# Design review of a nanobody against a DC1 domain-containing protein

The site on this DC1 domain-containing protein from Musaceae posed a mixed chemical problem. Positively charged arginines lay beside hydrophobic side chains along a short strand and its neighbouring loops, so a binder had to accommodate charge, nonpolar surface and polar backbone within a small area. All structures and binding outcomes here were computed, and none was measured in an assay.

Target sequence: MTRIRHFTHPNCVLTLTCQQSFICNGCGVAGYGNSYRCNRCDFDLHESCAKCPQSISCSMHCHSLTLTQSGGCRTCSVCCQTTSQLVYQCGPCGFVAHPLCVQGRRC

Starting nanobody (VHH): QWQLVESGGGLVQAGGSLRLSCTASGFTFSNSYMGWYRQTAGNEREWVAFIDSFGRTLYADSVKGRFTISRDNAKNTVYLQMNSLKPEDTAVYYCATDKNRFVISIDDPDYWGQGTPVTVSS

Here is the predicted structure of the unmutated complex.
């Protein structure tokens, strides 16, 4: 079973755990099946959210986007729904998006 | 190239203390995480402690309250202070690091030191 430390939850080890359902604490979106989980904190990440690359380019924004831990809720520039603590952003441009939205899954 | 060199291992009686050091070179130490691992005979290496570039720490349950990881960025050195040592703590101790600072595999870091043996006698 794979154990990770993720920068969004630095005080616990997250263990790959099969679940029926969960809410991802990174992106705020429901998940099913495997999560990286800390039972003590009731903290879950999608496998995809835990493995997000540090930088990404996508067709919806002309600059590269950087994976960031947001301090508060923002509005996704792609789907217009609320983001959580794990976002891709271009700081100078104010573009903010869910990890799944910039990977083409929500468009 | 990335190098990690452990020191400070040796023989100690149960209940005693040791301080291990790991000096790093070949990379920007202040931006890295550092981990301590140990390996008993016939077993895989197990994770002991972790410290990130911001000084945040994480410990395996078996050592929590007895071991303390710390870092000195000016000396490119990470330390493991081991108190209240038990015979079960007998192992070769390794420091390790990884290129990725966002997600770190606890069980399989990219770079390892050569190890320093610790023996705790009863």
């Amino acid at each position: 079973m794979t154990r990770i430390r993720h920068f969004t939850h630095p005080n616990c080890v997250l263990t790959l755990t099969c679940q029926q359902s969960f809410i991802c604490n990174g992106c705020g979106v429901a998940g099913y099946g495997n999560s990286y989980r800390c039972n003590r904190c009731d903290f879950d990440l999608h496998e995809s959210c835990a493995k997000c690359p540090q930088s990404i380019s996508c067709s919806m924004h002309c600059h590269s986007l950087t994976l960031t831990q947001s301090g508060g809720c923002r509005t996704c520039s792609v789907c217009c729904q609320t983001t959580s603590q794990l976002v891709y952003q271009c700081g100078p441009c104010g573009f903010v998006a869910h990890p799944l939205c910039v990977q083409g899954r929500r468009c | 190239q990335w190098q990690l060199v452990e020191s400070g291992g040796g023989l100690v009686q149960a209940g005693g203390s040791l301080r291990l050091s790991c000096t790093a070179s070949g990379f920007t130490f202040s931006n890295s995480y550092m981990g301590w691992y140990r390996q008993t005979a016939g077993n895989e290496r197990e994770w002991v402690a972790f410290i990130d570039s911001f000084g945040r720490t994480l410990y395996a349950d078996s050592v929590k309250g007895r071991f303390t990881i710390s870092r000195d960025n000016a000396k490119n050195t990470v330390y493991l202070q081991m108190n209240s040592l038990k015979p079960e703590d007998t192992a070769v101790y390794y420091c390790a690091t990884d290129k990725n600072r966002f997600v770190i595999s606890i069980d399989d870091p990219d770079y390892w030191g050569q190890g320093t043996p610790v023996t705790v006698s009863s």

Residues are numbered sequentially along each chain, without an antibody numbering scheme. Each mutant was made from the running best, which was at first the starting design.

1. Changing asparagine 100 to isoleucine and isoleucine 106 to valine, both in CDR3, gave a mutant predicted to come out behind the running best. Asn100 had hydrogen-bonded to the target's Gln54, whereas Ile100 lay against target Lys51. Val106 kept the contacts of Ile106. Among other shifts, the binder's Asp52 lost its salt bridge to target Arg5. This mutant alone could not show which substitution was responsible, and it was set aside.

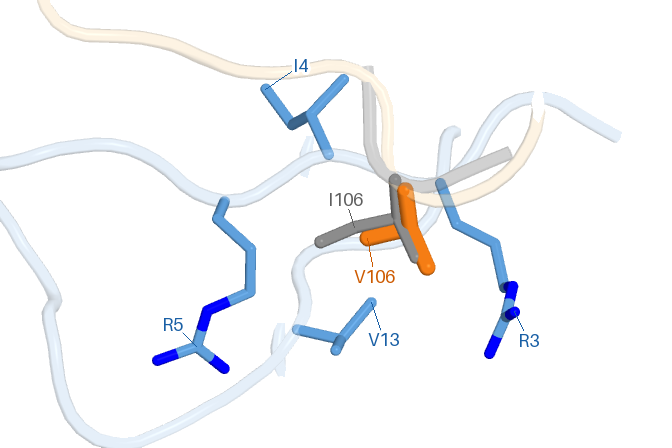
Isoleucine 106 to valine, with the old side chain in gray, the new one in orange and target Arg3, Ile4, Arg5 and Val13 in blue. Throughout, dashed lines are the polar contacts of just the one model drawn; the discussion ignores those that don't recur across predictions.

2. With isoleucine 106 to valine alone, the binder was predicted to bind more tightly. Valine preserved the backbone hydrogen bond to target Arg3 and the packing against Arg3, Ile4 and Val13. The binder's Asp52 again lost its salt bridge, but its Tyr33 reached target Arg5, and its Arg56 exchanged a like-charge approach to Arg5 for a hydrogen bond to the target's Phe7 backbone. The smaller side chain may have let the loops settle differently. Val106 was carried forward, and the comparison implicated Ile100 in the previous loss.

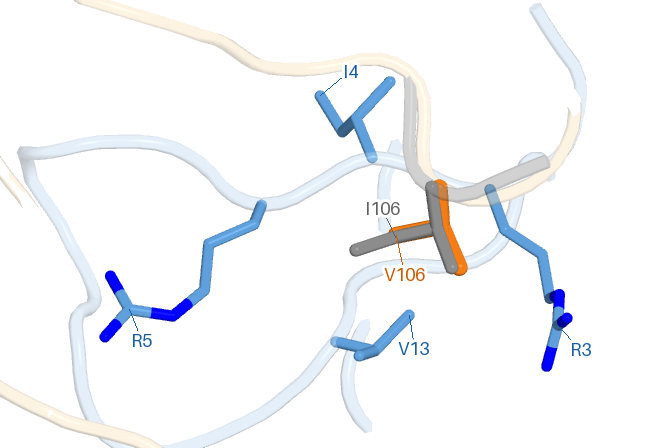
Isoleucine 106 to valine beside target Arg3, Ile4, Arg5 and Val13.

3. On changing phenylalanine 50 to aspartate in CDR2, the binder's modelled hold tightened. Phenylalanine had only rested against the target's Arg5, while aspartate kept that contact and added a salt bridge, plausibly replacing the charge partner lost earlier. The binder's Asn100 and Asp107 also gained hydrogen bonds to the target backbone, at Cys52 and Arg3 respectively. Asp50 joined the running best.

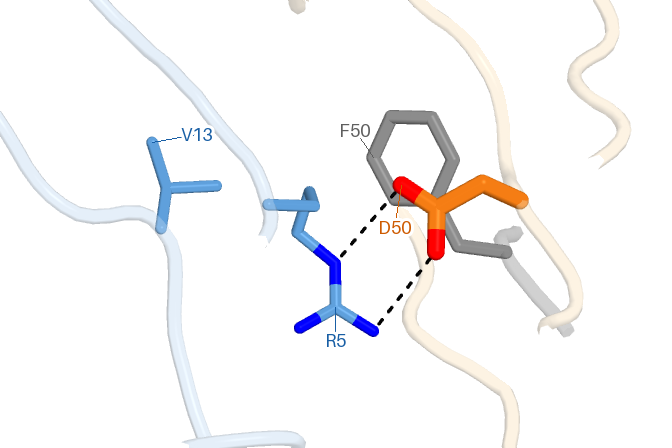
Phenylalanine 50 to aspartate with target Arg5 and Val13.

4. Versus the running best, the mutant combining phenylalanine 54 to tyrosine in CDR2 with arginine 101 to proline in CDR3 was predicted to be the stronger binder. Neither aromatic residue at position 54 engaged the target consistently, and Pro101 only grazed target Gln54, against which Arg101 had packed. The contacts did not explain the gain. Proline might have stiffened the loop, but neither substitution was tested alone. Both were carried forward.

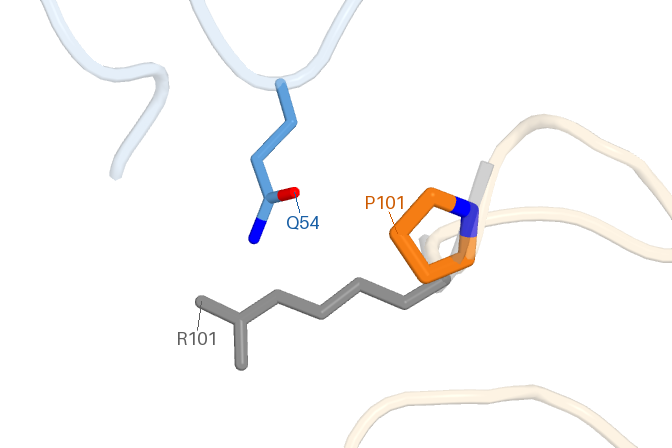
Arginine 101 to proline near target Gln54.

5. Between the running best and a mutant changing aspartate 50 to glutamate and serine 105 to tryptophan, the better predicted binder was the running best, by a wide margin. Glu50 retained the salt bridge to target Arg5 and added a hydrogen bond. In CDR3, Ser105 had touched target Met1, whereas tryptophan reached Ile4, Tyr36 and Lys51. Meanwhile the binder's Tyr33, Trp47 and Arg56 lost contacts with target His6, Val13 and Phe7 respectively. Extra bulk at either position may have displaced the binder, and neither substitution was kept.

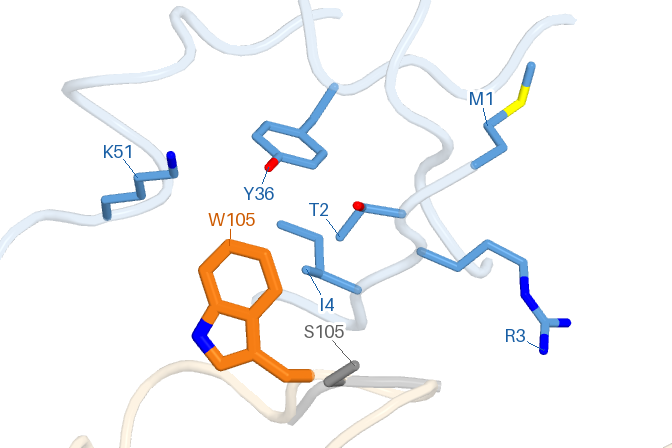
Serine 105 to tryptophan among target Met1, Thr2, Arg3, Ile4, Tyr36 and Lys51.

6. After changing valine 103 to tyrosine in CDR3, the computed interaction kept about the strength of the running best. Valine had packed against the target's Ile4 and His6. Tyrosine kept His6 but traded Ile4 for Met1 and Lys51, while the binder's framework Trp47 came away from target Val13. Gains and losses apparently cancelled, and Val103 stayed.

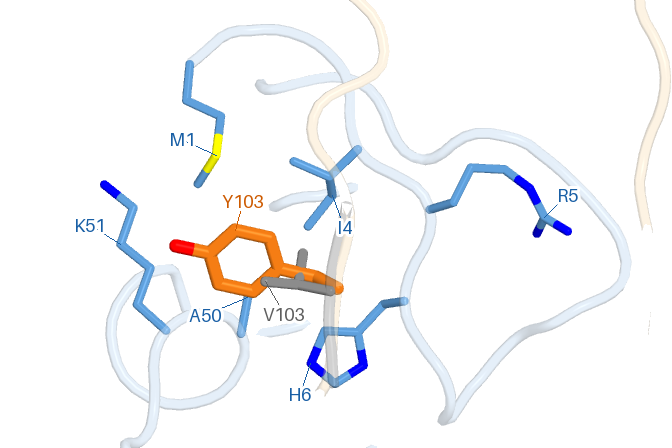
Valine 103 to tyrosine with target Met1, Ile4, Arg5, His6, Ala50 and Lys51.

7. Changing asparagine 31 to isoleucine in CDR1 was predicted to leave the mutant about level with the running best. Both side chains merely brushed the target's Gln54, so the added hydrophobic surface probably had little to bury itself against. Asn31 was retained.

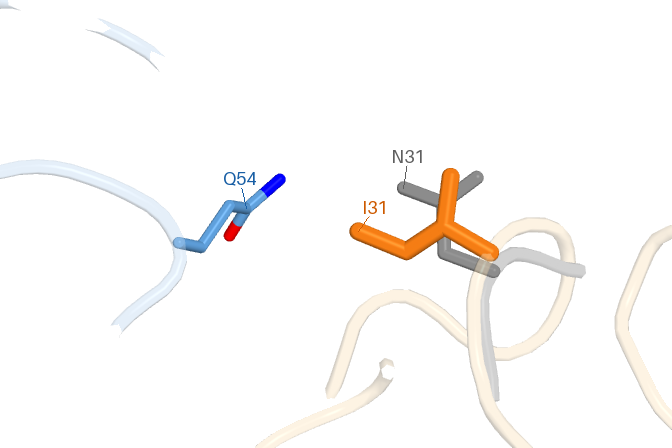
Asparagine 31 to isoleucine near target Gln54.

8. Once arginine 56 to tyrosine was introduced in CDR2, the binder was expected to bind more loosely. Tyrosine still lay against the target's Pro10 but lacked arginine's hydrogen bond to the Phe7 backbone. The binder's Tyr33 picked up a bond to that backbone, evidently without making up the loss. Arginine's long, flexible donor side chain seemed better suited to this loop, and it stayed.

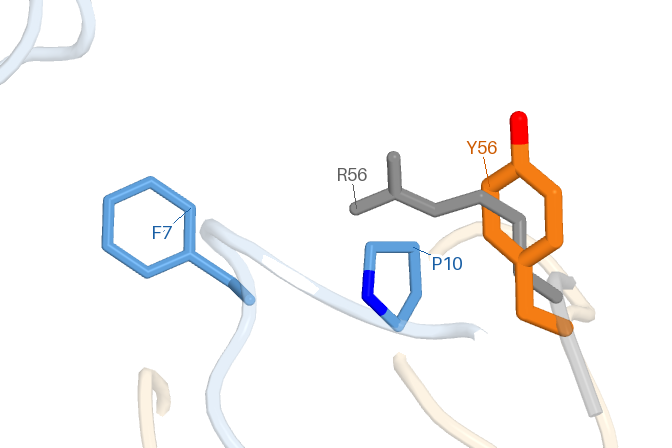
Arginine 56 to tyrosine beside target Phe7 and Pro10.

9. With serine 105 to aspartate present in CDR3, the binder's predicted grip was essentially unchanged. Aspartate touched the target's Met1 as serine had, and the binder's Asp107 lost its packing against target Arg3. The new charge formed no salt bridge, which may explain why it brought no benefit near a basic strand. Ser105 remained.

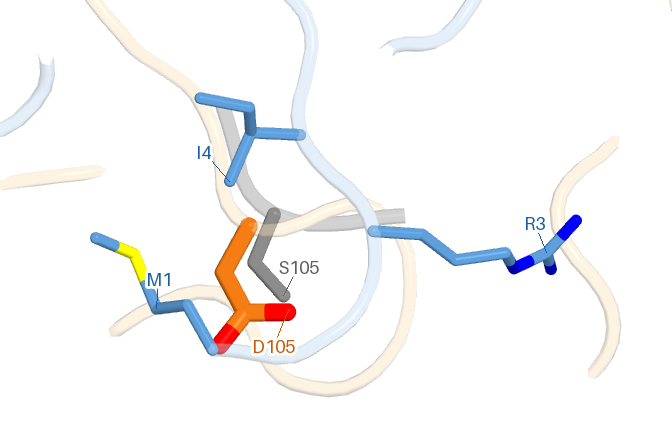
Serine 105 to aspartate with target Met1, Arg3 and Ile4.

10. Compared with the running best, the phenylalanine 102 to glycine mutant was computed to be the weaker binder. This CDR3 ring had packed against the target's Phe7, Gln54 and Leu67, and glycine kept only the backbone hydrogen bond to Phe7. The binder's Tyr33 also lost its contact with target Phe7, although its Pro101 settled against Gln54. Lost packing was the likely cost, perhaps compounded by a more flexible loop, and glycine was dropped.

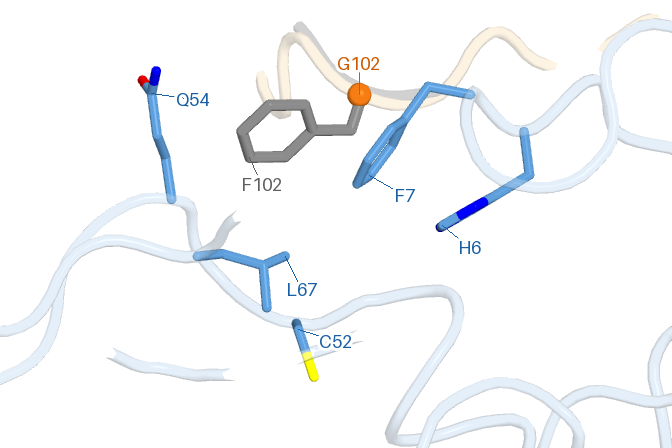
Phenylalanine 102 to glycine among target His6, Phe7, Cys52, Gln54 and Leu67.

11. Of the running best and the phenylalanine 102 to aspartate mutant, the prediction favored the running best. Aspartate kept the backbone bond and packing with target Phe7 and hydrogen-bonded to Gln54, but it no longer reached Leu67. A short, charged group was probably a poor exchange for nonpolar cover on this patch, and Phe102 stayed.

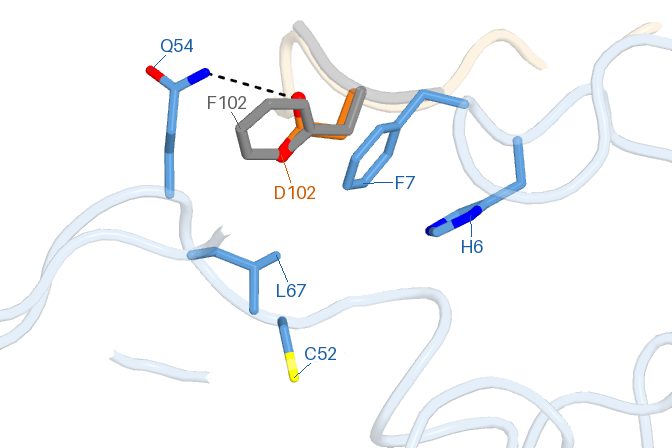
Phenylalanine 102 to aspartate among target His6, Phe7, Cys52, Gln54 and Leu67.

12. The modelled interaction of the phenylalanine 102 to isoleucine mutant roughly matched the running best in strength. Isoleucine preserved the backbone bond and the packing against target Phe7, Gln54 and Leu67. The binder's Pro101 met Gln54, as it had with glycine and aspartate, so that contact did not distinguish the outcomes. The position appeared to need hydrophobic bulk, aromatic or otherwise. The running best kept Phe102.

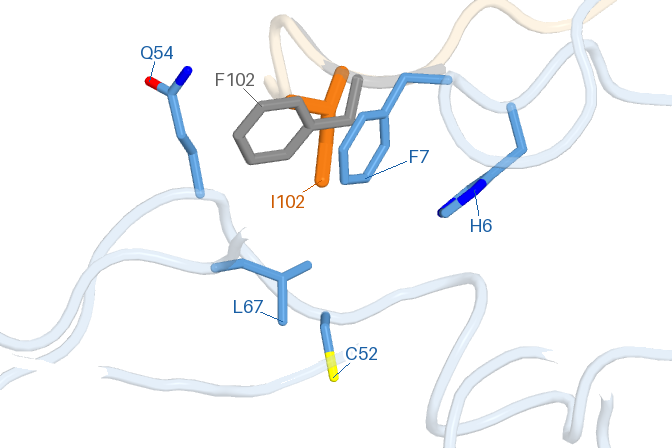
Phenylalanine 102 to isoleucine among target His6, Phe7, Cys52, Gln54 and Leu67.

13. Changing tyrosine 33 to alanine in CDR1 was predicted to put the mutant behind the running best. Tyrosine had lain across the target's Arg5, His6 and Phe7, while alanine made no lasting contact. A methyl group was presumably too short to reach this stretch of the target, and Tyr33 was kept.

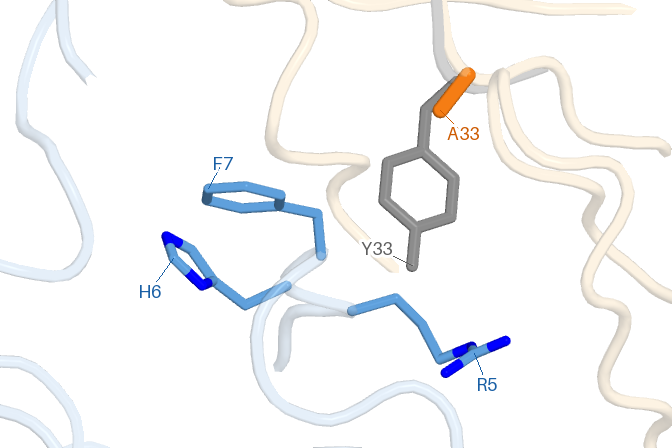
Tyrosine 33 to alanine with target Arg5, His6 and Phe7.

14. With aspartate 98 to asparagine in CDR3, the binder was expected to bind much as before. Either residue made only glancing contact with the target's Met1, suggesting that the charge here mattered little to the interface. Asp98 stayed.

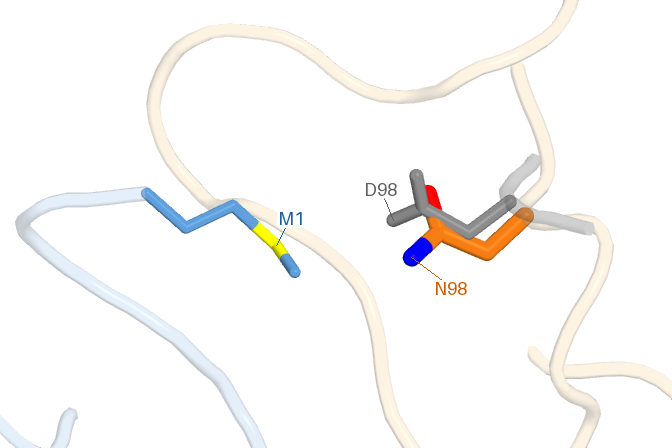
Aspartate 98 to asparagine near target Met1.

15. On changing threonine 57 to isoleucine in CDR2, the binder's computed hold stayed about the same. Both residues only skimmed the target's Arg5 and Pro10, so the position seemed too peripheral to benefit from a more hydrophobic side chain. Thr57 was retained.

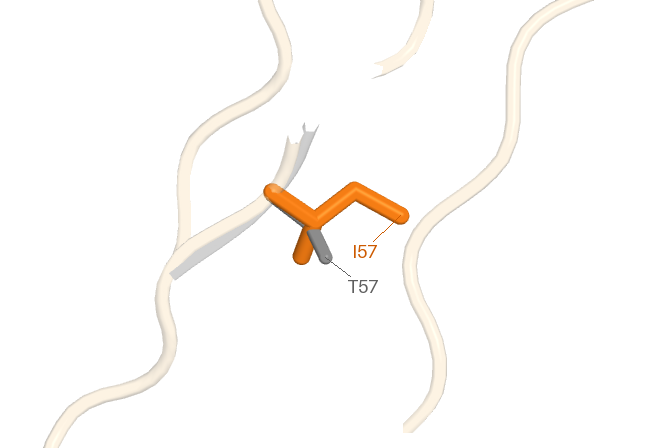
Threonine 57 to isoleucine, with no target residue close enough to be drawn.

16. Against the running best, the tyrosine 33 to aspartate mutant was predicted to be a far weaker binder. Aspartate lost the ring's packing against target Arg5, His6 and Phe7 and found no stable partner. The binder's Arg56 also gave up its hydrogen bond to the target's Phe7 backbone for one to Arg5. This shift, together with an unpaired charge, may explain why the loss exceeded that with alanine. Tyr33 remained.

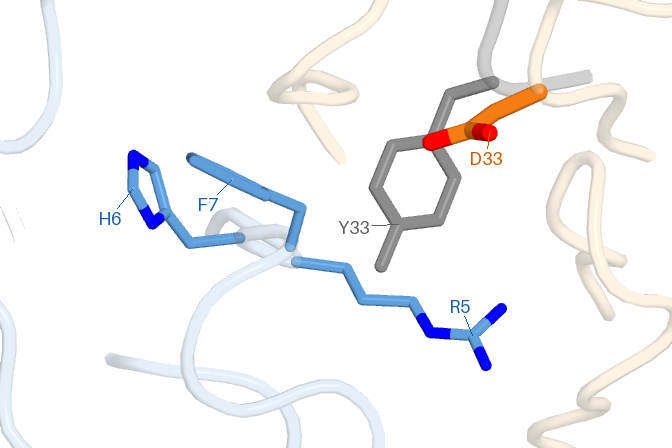
Tyrosine 33 to aspartate with target Arg5, His6 and Phe7.

The best design overall was mutant 4, which carried phenylalanine 50 to aspartate, phenylalanine 54 to tyrosine, arginine 101 to proline and isoleucine 106 to valine. It was predicted to bind far better than the starting design, although confidence in its modelled interface was only moderate.

Final sequence: QWQLVESGGGLVQAGGSLRLSCTASGFTFSNSYMGWYRQTAGNEREWVADIDSYGRTLYADSVKGRFTISRDNAKNTVYLQMNSLKPEDTAVYYCATDKNPFVISVDDPDYWGQGTPVTVSS

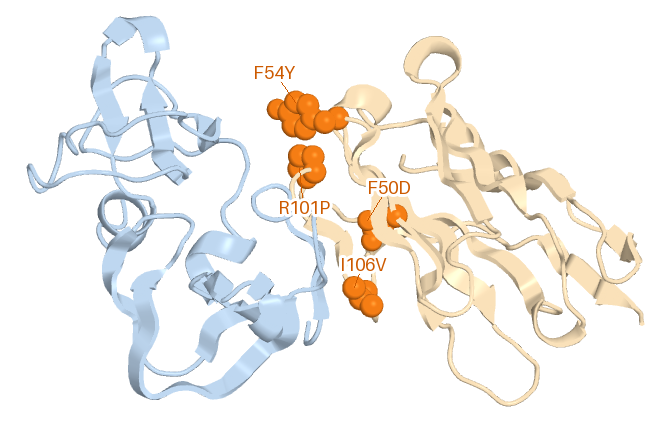
The final complex, with the target in pale blue, the binder in pale orange and side chains that differ from the start as orange spheres.

The predictions favored a binder whose CDR3 ran along the target's N-terminal strand, with binder positions 102, 104 and 106 making backbone hydrogen bonds to target Phe7, Arg5 and Arg3. In that loop they preferred a sizeable hydrophobic residue at 102, valine over isoleucine at 106, and asparagine over isoleucine at 100. Around it, they favored aspartate at 50 to pair with target Arg5, tyrosine at 33 to cover Arg5 through Phe7, and arginine at 56 to bond to the Phe7 backbone. The binder's Asp107 formed a salt bridge with target Arg3, and its Trp47 and Leu58 covered the target loop from Asn11 to Val13, though none of these was varied. The binder's Tyr54 and Pro101 were supported only as a pair.

The predictions argued against small or acidic residues at binder positions 33 and 102, tyrosine at 56, and glutamate at 50 combined with tryptophan at 105. Substitutions at the peripheral positions 31, 57 and 98 made little difference. Despite the target's arginines, added negative charge was favored only where it formed a salt bridge while preserving the existing packing.